The target is the arsenate reductase-like protein from Leadbetterella byssophila.

Target sequence: MDTVKIYGIPNCDTVKKAITYLKDNQVPYIFHNFKTDGISPEKLKEWFETFGFNKVVNKSSSTYRALEDKSLVETPESAIKILQATPSMIKRPILENGNNKRIGFKKEEYDELFLK

Starting binder sequence: DEEFEDLVRLLRRRFLRERELRRAVRLLRRMRVSEEIAEAGIDVFDDVDAEYGEDNPEAGYRDFVEFLRDEFGDSAFERELVELLREGYERRRR

Backbone model:
Amino acid sequence: MDTVKIYGIPNCDTVKKAITYLKDNQVPYIFHNFKTDGISPEKLKEWFETFGFNKVVNKSSSTYRALEDKSLVETPESAIKILQATPSMIKRPILENGNNKRIGFKKEEYDELFLK
Amino acid sequence: DEEFEDLVRLLRRRFLRERELRRAVRLLRRMRVSEEIAEAGIDVFDDVDAEYGEDNPEAGYRDFVEFLRDEFGDSAFERELVELLREGYERRRR
Repeated sequence: MDTVKIYGIPNCDTVKKAITYLKDNQVPYIFHNFKTDGISPEKLKEWFETFGFNKVVNKSSSTYRALEDKSLVETPESAIKILQATPSMIKRPILENGNNKRIGFKKEEYDELFLK
Repeated sequence: DEEFEDLVRLLRRRFLRERELRRAVRLLRRMRVSEEIAEAGIDVFDDVDAEYGEDNPEAGYRDFVEFLRDEFGDSAFERELVELLREGYERRRR
């Protein structure tokens, strides 16, 4: 049995859309809240390899724009502590269904996983 | 245009009434907002929501205006859109 895991911050519109999709399609899931549950360096490294570092770090965000020292998010090694401390800079949601992983919410991509 | 339409719905919920929304949509089209740019625009509000725990109209307006200026420079279309958003933001403060 594959248990869907969805990672994010619950107040975000995009995360809410993904959760609504899962509920509407009767997909059981576990929600991982970055702010309350934290995120391990090992999981972040896994996502850097899966999606690409620049996809996981949301450099379009206002939090990124406010950083005084942007060199802290130029490499995976330097970025891990910043992302753990400031999880709004992690692109979200991230969905894991076994080996199938998605970043962001796109209905078409979720349809590929959950509809026939 | 799923991301474009999502951005439009978000601007409606947070700032705009129907007349303003139709004008904002025309401006966004004239500015040639792509799906990638629309997605980045939505991320601005997700970031605000994450930081403040809720819709914060002042932070949302400030950060989205900064995003628009970074993407489109100081253009006539960008300035007109910013003014529509300002009117909507100020209405909500009351």

Every structure here, and every verdict on whether a mutation helps, harms or preserves binding, is computed rather than measured.

The binder's Asp70, on helix 4, forms a salt bridge with the target's Arg65. True or false: with aspartate 70 to glutamate, predicted binding falls below that of the parent sequence, the best design so far.

Result: False; it is predicted to bind about as well. Glu70 keeps the salt bridge, probably because the flexible arginine accommodates either length of acid. The parent sequence stays.

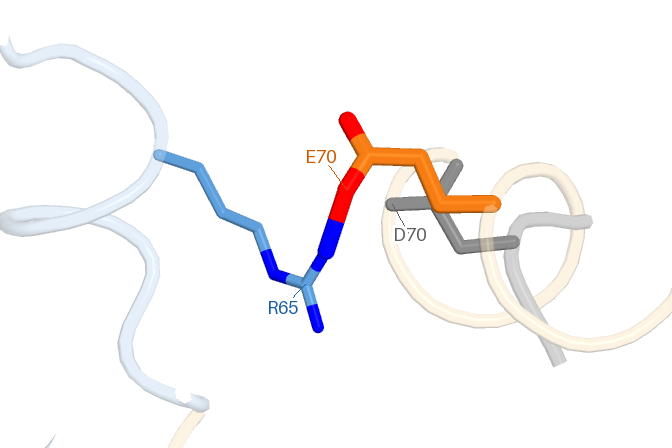
Aspartate 70 to glutamate beside target Arg65, with the old side chain gray, the new one orange and the target blue. The close-ups each come from a single predicted structure, whose polar contacts are dashed; only those that persist from model to model count as bonds in the text.

On binder helix 3, Asp49 lies near a like charge, the target's Asp13. I'm tempted to drop aspartate 49 to histidine from the panel. Would that mean missing a better binder?

Result: No, drop it; predicted binding declines, and the mutant cannot be placed reliably on the target. Removing a repulsion might be expected to help, so the contacts leave this unexplained.

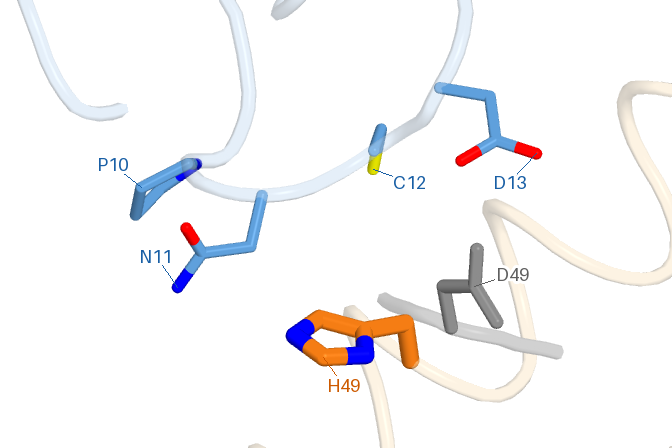
Aspartate 49 to histidine, with target Pro10, Asn11, Cys12 and Asp13.

Next door, the binder's Ala50 rests against target Ile9, and its backbone hydrogen-bonds to target Lys35. Briefly: alanine 50 to arginine and binding?

Result: Impairs it severely in the prediction, leaving no dependable model of the complex. A long, charged side chain probably cannot fit where the methyl group sits.

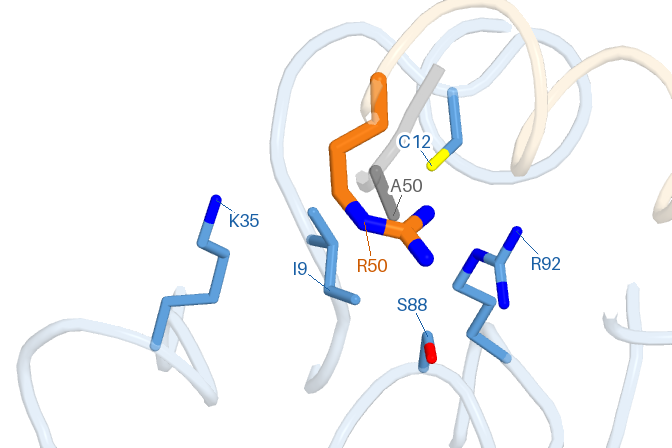
Alanine 50 to arginine among target Ile9, Cys12, Lys35 and Arg92.

The binder's Asp46, on helix 3, lies against target Cys12 and hydrogen-bonds to the backbone of target Asp13 and Thr14 and to the Thr14 side chain; its own backbone bonds to target Arg92. Binder Ala40 grazes target Ser60, and binder Asp63, on helix 4, hydrogen-bonds to target Ser62. True or false: alanine 40 to glycine, aspartate 46 to threonine and aspartate 63 to leucine together weaken binding.

Result: True, predicted binding is far weaker, with no trustworthy placement. Losing the Asp46 network is a plausible cause, though the three effects cannot be separated.

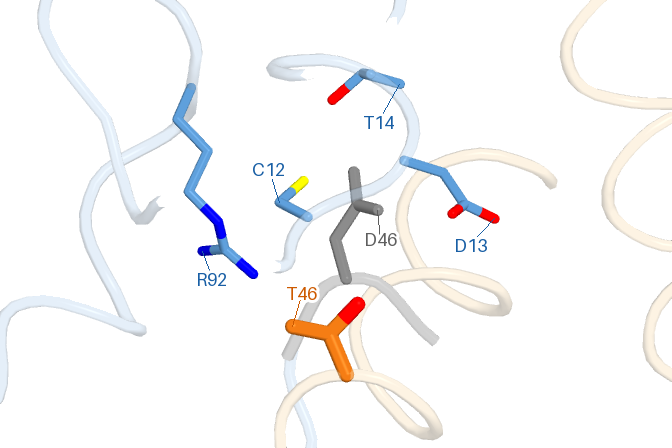
Aspartate 46 to threonine, with target Cys12, Asp13, Thr14 and Arg92.

Flanking Asp46 on the binder, Asp43 forms a salt bridge with target Lys91 and Asp47 touches target Ser61. Suppose I drop the mutant combining aspartate 43 to threonine, aspartate 46 to valine and aspartate 47 to serine. Do I miss a better binder?

Result: No; predicted binding falls sharply, and no convincing complex emerges. Stripping three acids from a helix that faces the target's Lys91 and Arg92 probably costs both charge pairing and hydrogen bonds.

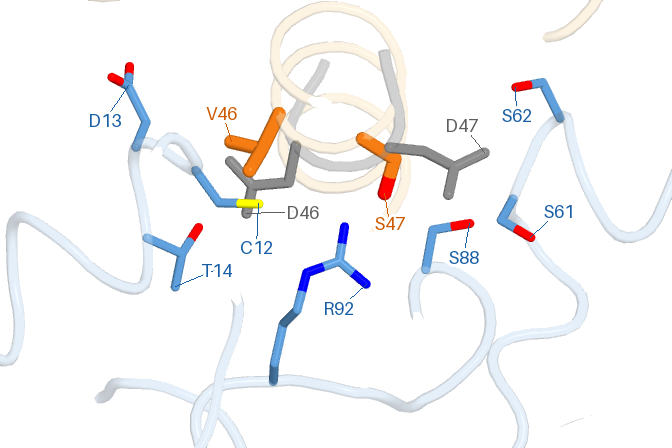
Aspartate 47 to serine and aspartate 46 to valine, overlaid on the parent's pose near target Cys12, Thr14, Ser61 and Arg92.

Earlier on helix 3, the binder's Glu39 forms salt bridges with target Lys91 and Lys106. Briefly: glutamate 39 to histidine and binding?

Result: Impairs it, by the computation, and the binder's position becomes uncertain. A mostly neutral histidine is presumably a poor replacement for an acid between lysines.

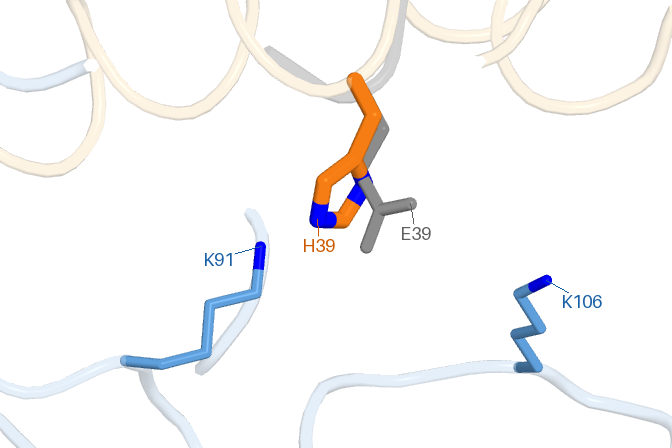
Glutamate 39 to histidine, with target Lys91 and Lys106.

On helix 1, the binder's Asp6 pairs with target Lys17. True or false: with aspartate 6 to glutamate, the binder no longer binds as well as the parent sequence.

Result: False; predicted binding is about the same. Glu6 keeps the salt bridge and now lies against the lysine, while binder Glu39 settles against target Lys91. Keeping the charge seems to suffice, and the starting design remains the parent sequence.

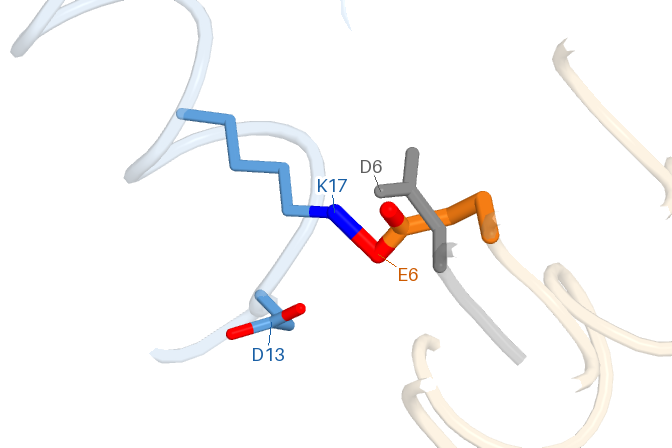
Aspartate 6 to glutamate, with target Asp13 and Lys17.

The binder's Glu3, on helix 1, only brushes target Phe105 and Lys106, its Ala40 grazes target Ser60, and its Asp70 pairs with target Arg65. I'm tempted to drop the mutant with glutamate 3 to tyrosine, alanine 40 to lysine and aspartate 70 to glutamate. Would I miss a better binder?

Result: Yes, keep it; it is predicted to bind far better and becomes the parent sequence, with all three mutations. Tyr3 lies against target Lys106, and the binder's Glu2 now contacts target Lys106 and Lys107, hydrogen-bonding to the latter's backbone. Lys40 and Glu70 repeat their predecessors' contacts. An aromatic ring along the lysine's hydrocarbon stem may help seat helix 1, but no mutant isolates the tyrosine.

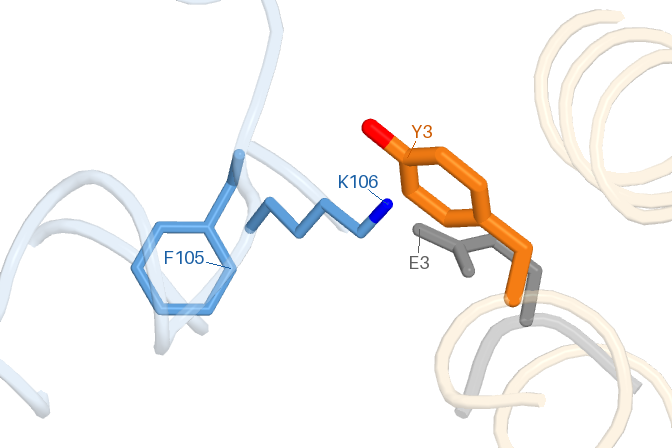
Glutamate 3 to tyrosine, with target Phe105 and Lys106.

Binder Glu2 and Tyr3 now both meet target Lys106, while binder Asp47 touches target Ser61. Briefly: what do glutamate 2 to aspartate, tyrosine 3 to histidine and aspartate 47 to tryptophan do to binding?

Result: They impair predicted binding. Trp47 spreads over target Ser61, Ser62, Thr63 and Ser88, hydrogen-bonding to the last two, and other contacts appear elsewhere. Yet Asp2 has no lasting contact, and His3 scarcely reaches target Lys106. The loosening of helix 1 may outweigh the gains, or the tryptophan may carry its own cost.

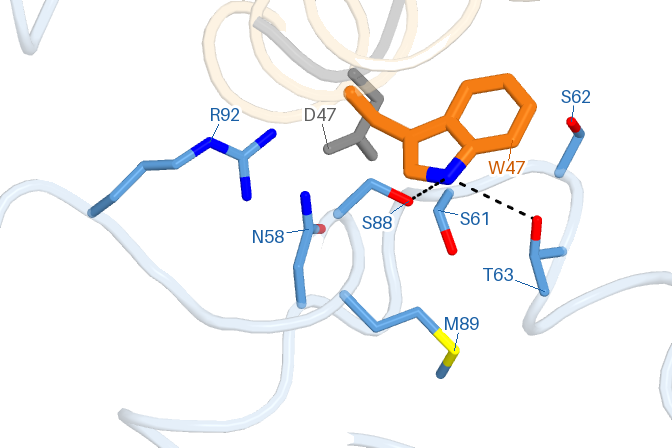
Aspartate 47 to tryptophan among target Ser61, Ser62, Thr63 and Ser88.

The binder's Pro57, on helix 4, has no consistent contact with the target. True or false: with proline 57 to leucine, binding falls short of the parent sequence.

Result: False; it is predicted to bind better, and Leu57 joins the parent sequence. The leucine makes no lasting contact either, but binder Leu10 now meets target Asp13, and binder Glu51 touches and hydrogen-bonds to target Ser88. The effect looks indirect: replacing proline may let the helices settle differently.

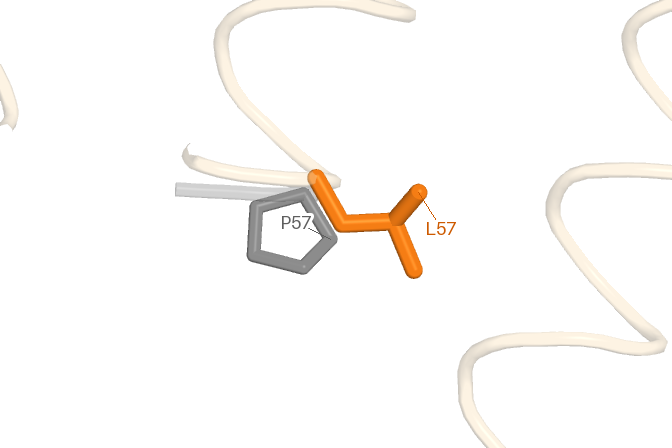
Proline 57 to leucine, with no target residue near enough to draw.

Binder Glu2 contacts target Lys106 through Glu108, binder Asp43 engages target Lys91 and Asn58, and binder Asp46 keeps its network around target Thr14. If I drop the mutant with glutamate 2 to aspartate, aspartate 43 to histidine and aspartate 46 to glutamine, do I lose a better binder?

Result: No, drop it; predicted binding declines steeply, with no credible arrangement of the pair. Losing two charges from helix 3 is a likely cause, though the shorter acid at position 2 may contribute.

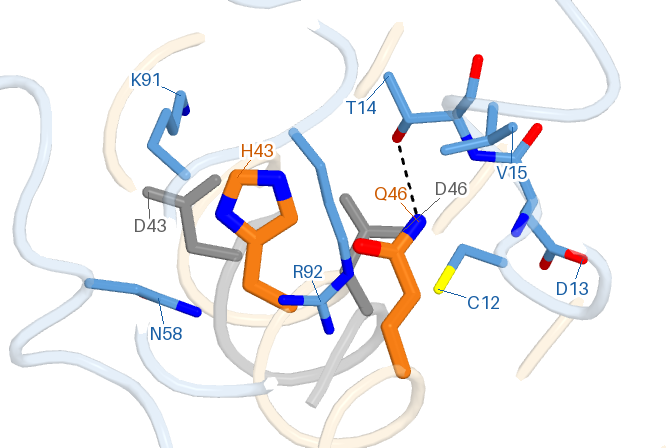
Aspartate 46 to glutamine and aspartate 43 to histidine, with target Cys12, Thr14, Asn58, Lys91 and Arg92.

Now take binder Asp46 alone, with its hydrogen bonds to target Asp13 and Thr14. Briefly: aspartate 46 to tyrosine and binding?

Result: Impairs it greatly in the model, and the binder finds no clear seat. Those target residues begin a helix, where exposed backbone NH groups welcome a small carboxylate. A bulky, neutral ring probably cannot reproduce that fit.

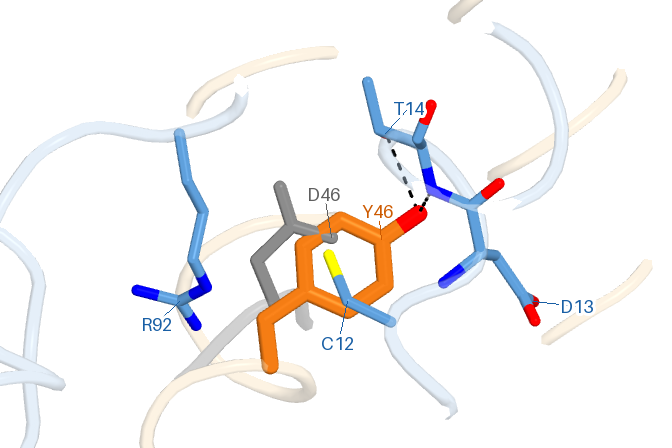
Aspartate 46 to tyrosine, with target Cys12, Asp13, Thr14 and Arg92.

The binder's Glu70 lies against target Arg65 in a salt bridge. True or false: glutamate 70 to glutamine weakens binding.

Result: False; it is expected to bind about as well. Gln70 still touches the arginine and hydrogen-bonds to it, while binder Glu66 loses its own bridge there and binder Asp49 gains contact with target Asn11. A polar partner appears sufficient at position 70. The parent sequence keeps glutamate.

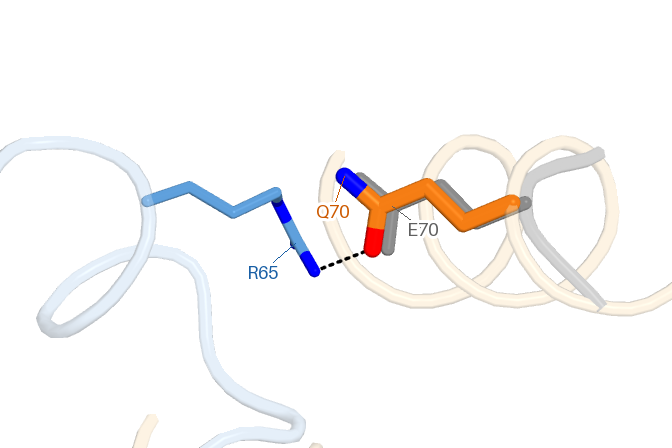
Glutamate 70 to glutamine beside target Arg65.

Binder Tyr3 rests on target Lys106, binder Arg13 on helix 1 pairs with target Asp13, and binder Asp46 caps the target helix. I'm tempted to drop the combination of tyrosine 3 to tryptophan, arginine 13 to tryptophan and aspartate 46 to phenylalanine. Would a better binder slip away?

Result: No; predicted binding is far poorer, and the modelled complex is unreliable. Phenylalanine at 46 could account for that, given how tyrosine fares, so we learn little about either tryptophan.

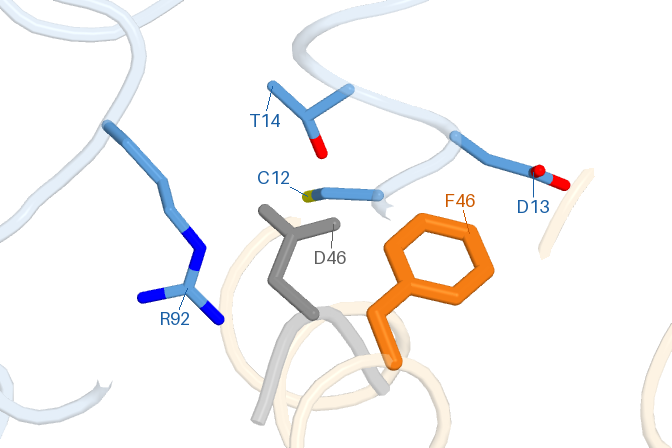
Aspartate 46 to phenylalanine, with target Cys12, Asp13, Thr14 and Arg92.

In the current parent sequence, Glu39 forms salt bridges with target Lys55 and Lys91. Briefly: glutamate 39 to lysine and binding?

Result: Impairs predicted binding severely, leaving no secure placement. Reversing the charge probably turns attraction into repulsion, which fits the milder loss with histidine in the earlier parent.

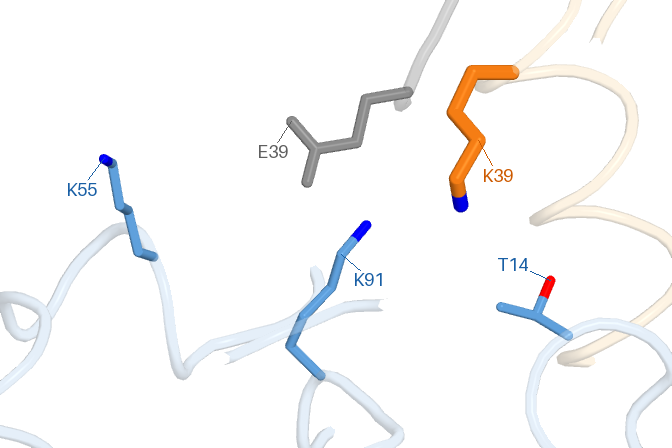
Glutamate 39 to lysine, with target Thr14, Lys55 and Lys91.

Binder Ala50 still sits against target Ile9, its backbone bonded to target Lys35. True or false: alanine 50 to arginine, made in the current parent sequence, weakens binding.

Result: True, it is again predicted to bind far less well, without a well-defined complex. Crowding remains the likely reason, perhaps worsened by the positive charges of target Lys35 and Arg92.

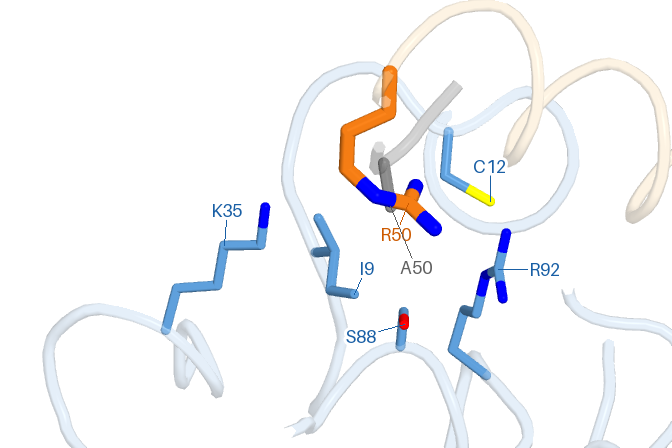
Alanine 50 to arginine, with target Ile9, Lys35, Ser88 and Arg92.

Binder Asp6 pairs with target Lys17, while binder Leu10 and Asp46 both contact target Asp13. Suppose I drop the mutant with aspartate 6 to glutamate, leucine 10 to lysine and aspartate 46 to glutamate. Am I missing a better binder?

Result: No, drop it; computed binding falls a long way. Lys10 forms a salt bridge with target Asp13 and Glu6 keeps its own bridge, but both new glutamates approach that aspartate's negative charge. Glu46 still bonds to target Thr14, yet loses the hydrogen bonds to the target's Asp13 backbone and Arg92. Despite a few gains elsewhere, binder Glu2 also releases target Lys106 and Lys107. Since Glu6 alone is tolerated in the starting design, the longer acid at 46 is a reasonable suspect, although Lys10 is not cleared.

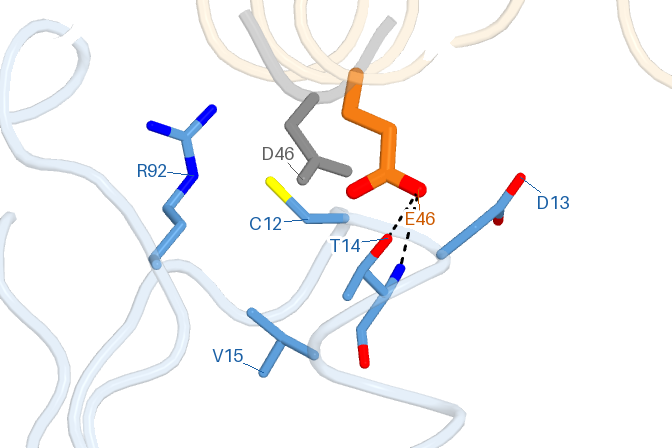
Aspartate 46 to glutamate, with target Cys12, Asp13, Thr14 and Arg92.

Binder Arg13 pairs with target Asp13, binder Ala50 touches target Ile9, and binder Glu70 pairs with target Arg65. Briefly: how do arginine 13 to tyrosine, alanine 50 to valine and glutamate 70 to glutamine affect binding?

Result: They impair predicted binding. Tyr13 makes no lasting contact, Gln70 hardly reaches the arginine, and Val50 touches target Ile9 and Cys12 but loses the bond to target Lys35. Other contacts shift too, with binder Leu10 leaving target Asp13. Gln70 alone is tolerated, so the lost salt bridge at 13 or the added bulk at 50 is the likelier cause.

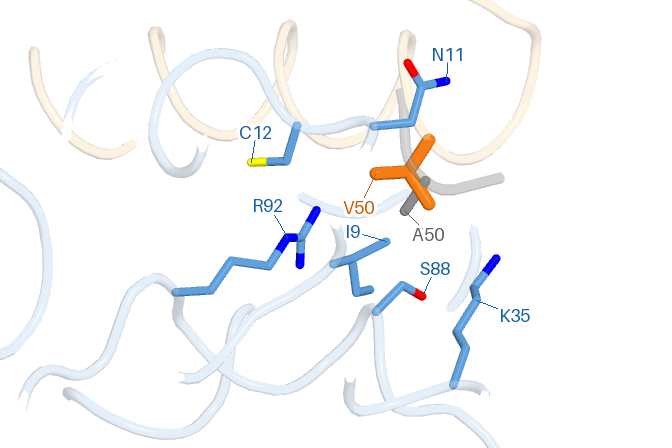
Alanine 50 to valine among target Ile9, Cys12, Lys35 and Arg92.

The best design overall carries glutamate 3 to tyrosine, alanine 40 to lysine, proline 57 to leucine and aspartate 70 to glutamate. It is predicted to bind far better than the start, through a confidently modelled interface.

Final binder sequence: DEYFEDLVRLLRRRFLRERELRRAVRLLRRMRVSEEIAEKGIDVFDDVDAEYGEDNLEAGYRDFVEFLREEFGDSAFERELVELLREGYERRRR

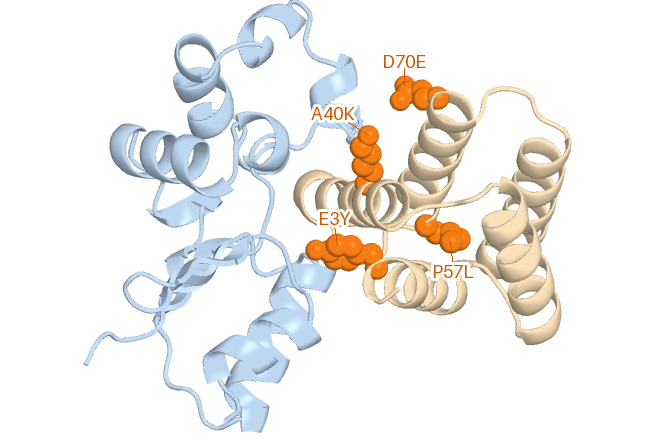
The whole final complex, with the target pale blue, the binder pale orange and the side chains that differ from the start as orange spheres.

So what does this target want? The predictions favor an acidic face on binder helix 3, centered on Asp46 where a target helix begins at Asp13 and Thr14. Every mutant replacing that aspartate fares far worse, even the one with glutamate, although only tyrosine is tested alone. They also favor an acid at binder position 39, facing the target's lysines, and a small alanine at 50, against target Ile9. The salt bridges of binder Asp43 and Arg13 look worth keeping, on the weaker evidence of combined mutations.

Around that center, the predictions favor binder Glu2 and Tyr3 beside target Lys106, and leucine over proline at binder position 57, outside the interface. Binder position 6 accepts either acid, and 70 accepts either acid or glutamine. What they disfavor in a binder is replacing Asp46, removing or reversing the charge at 39, and putting a large, positive side chain at 50.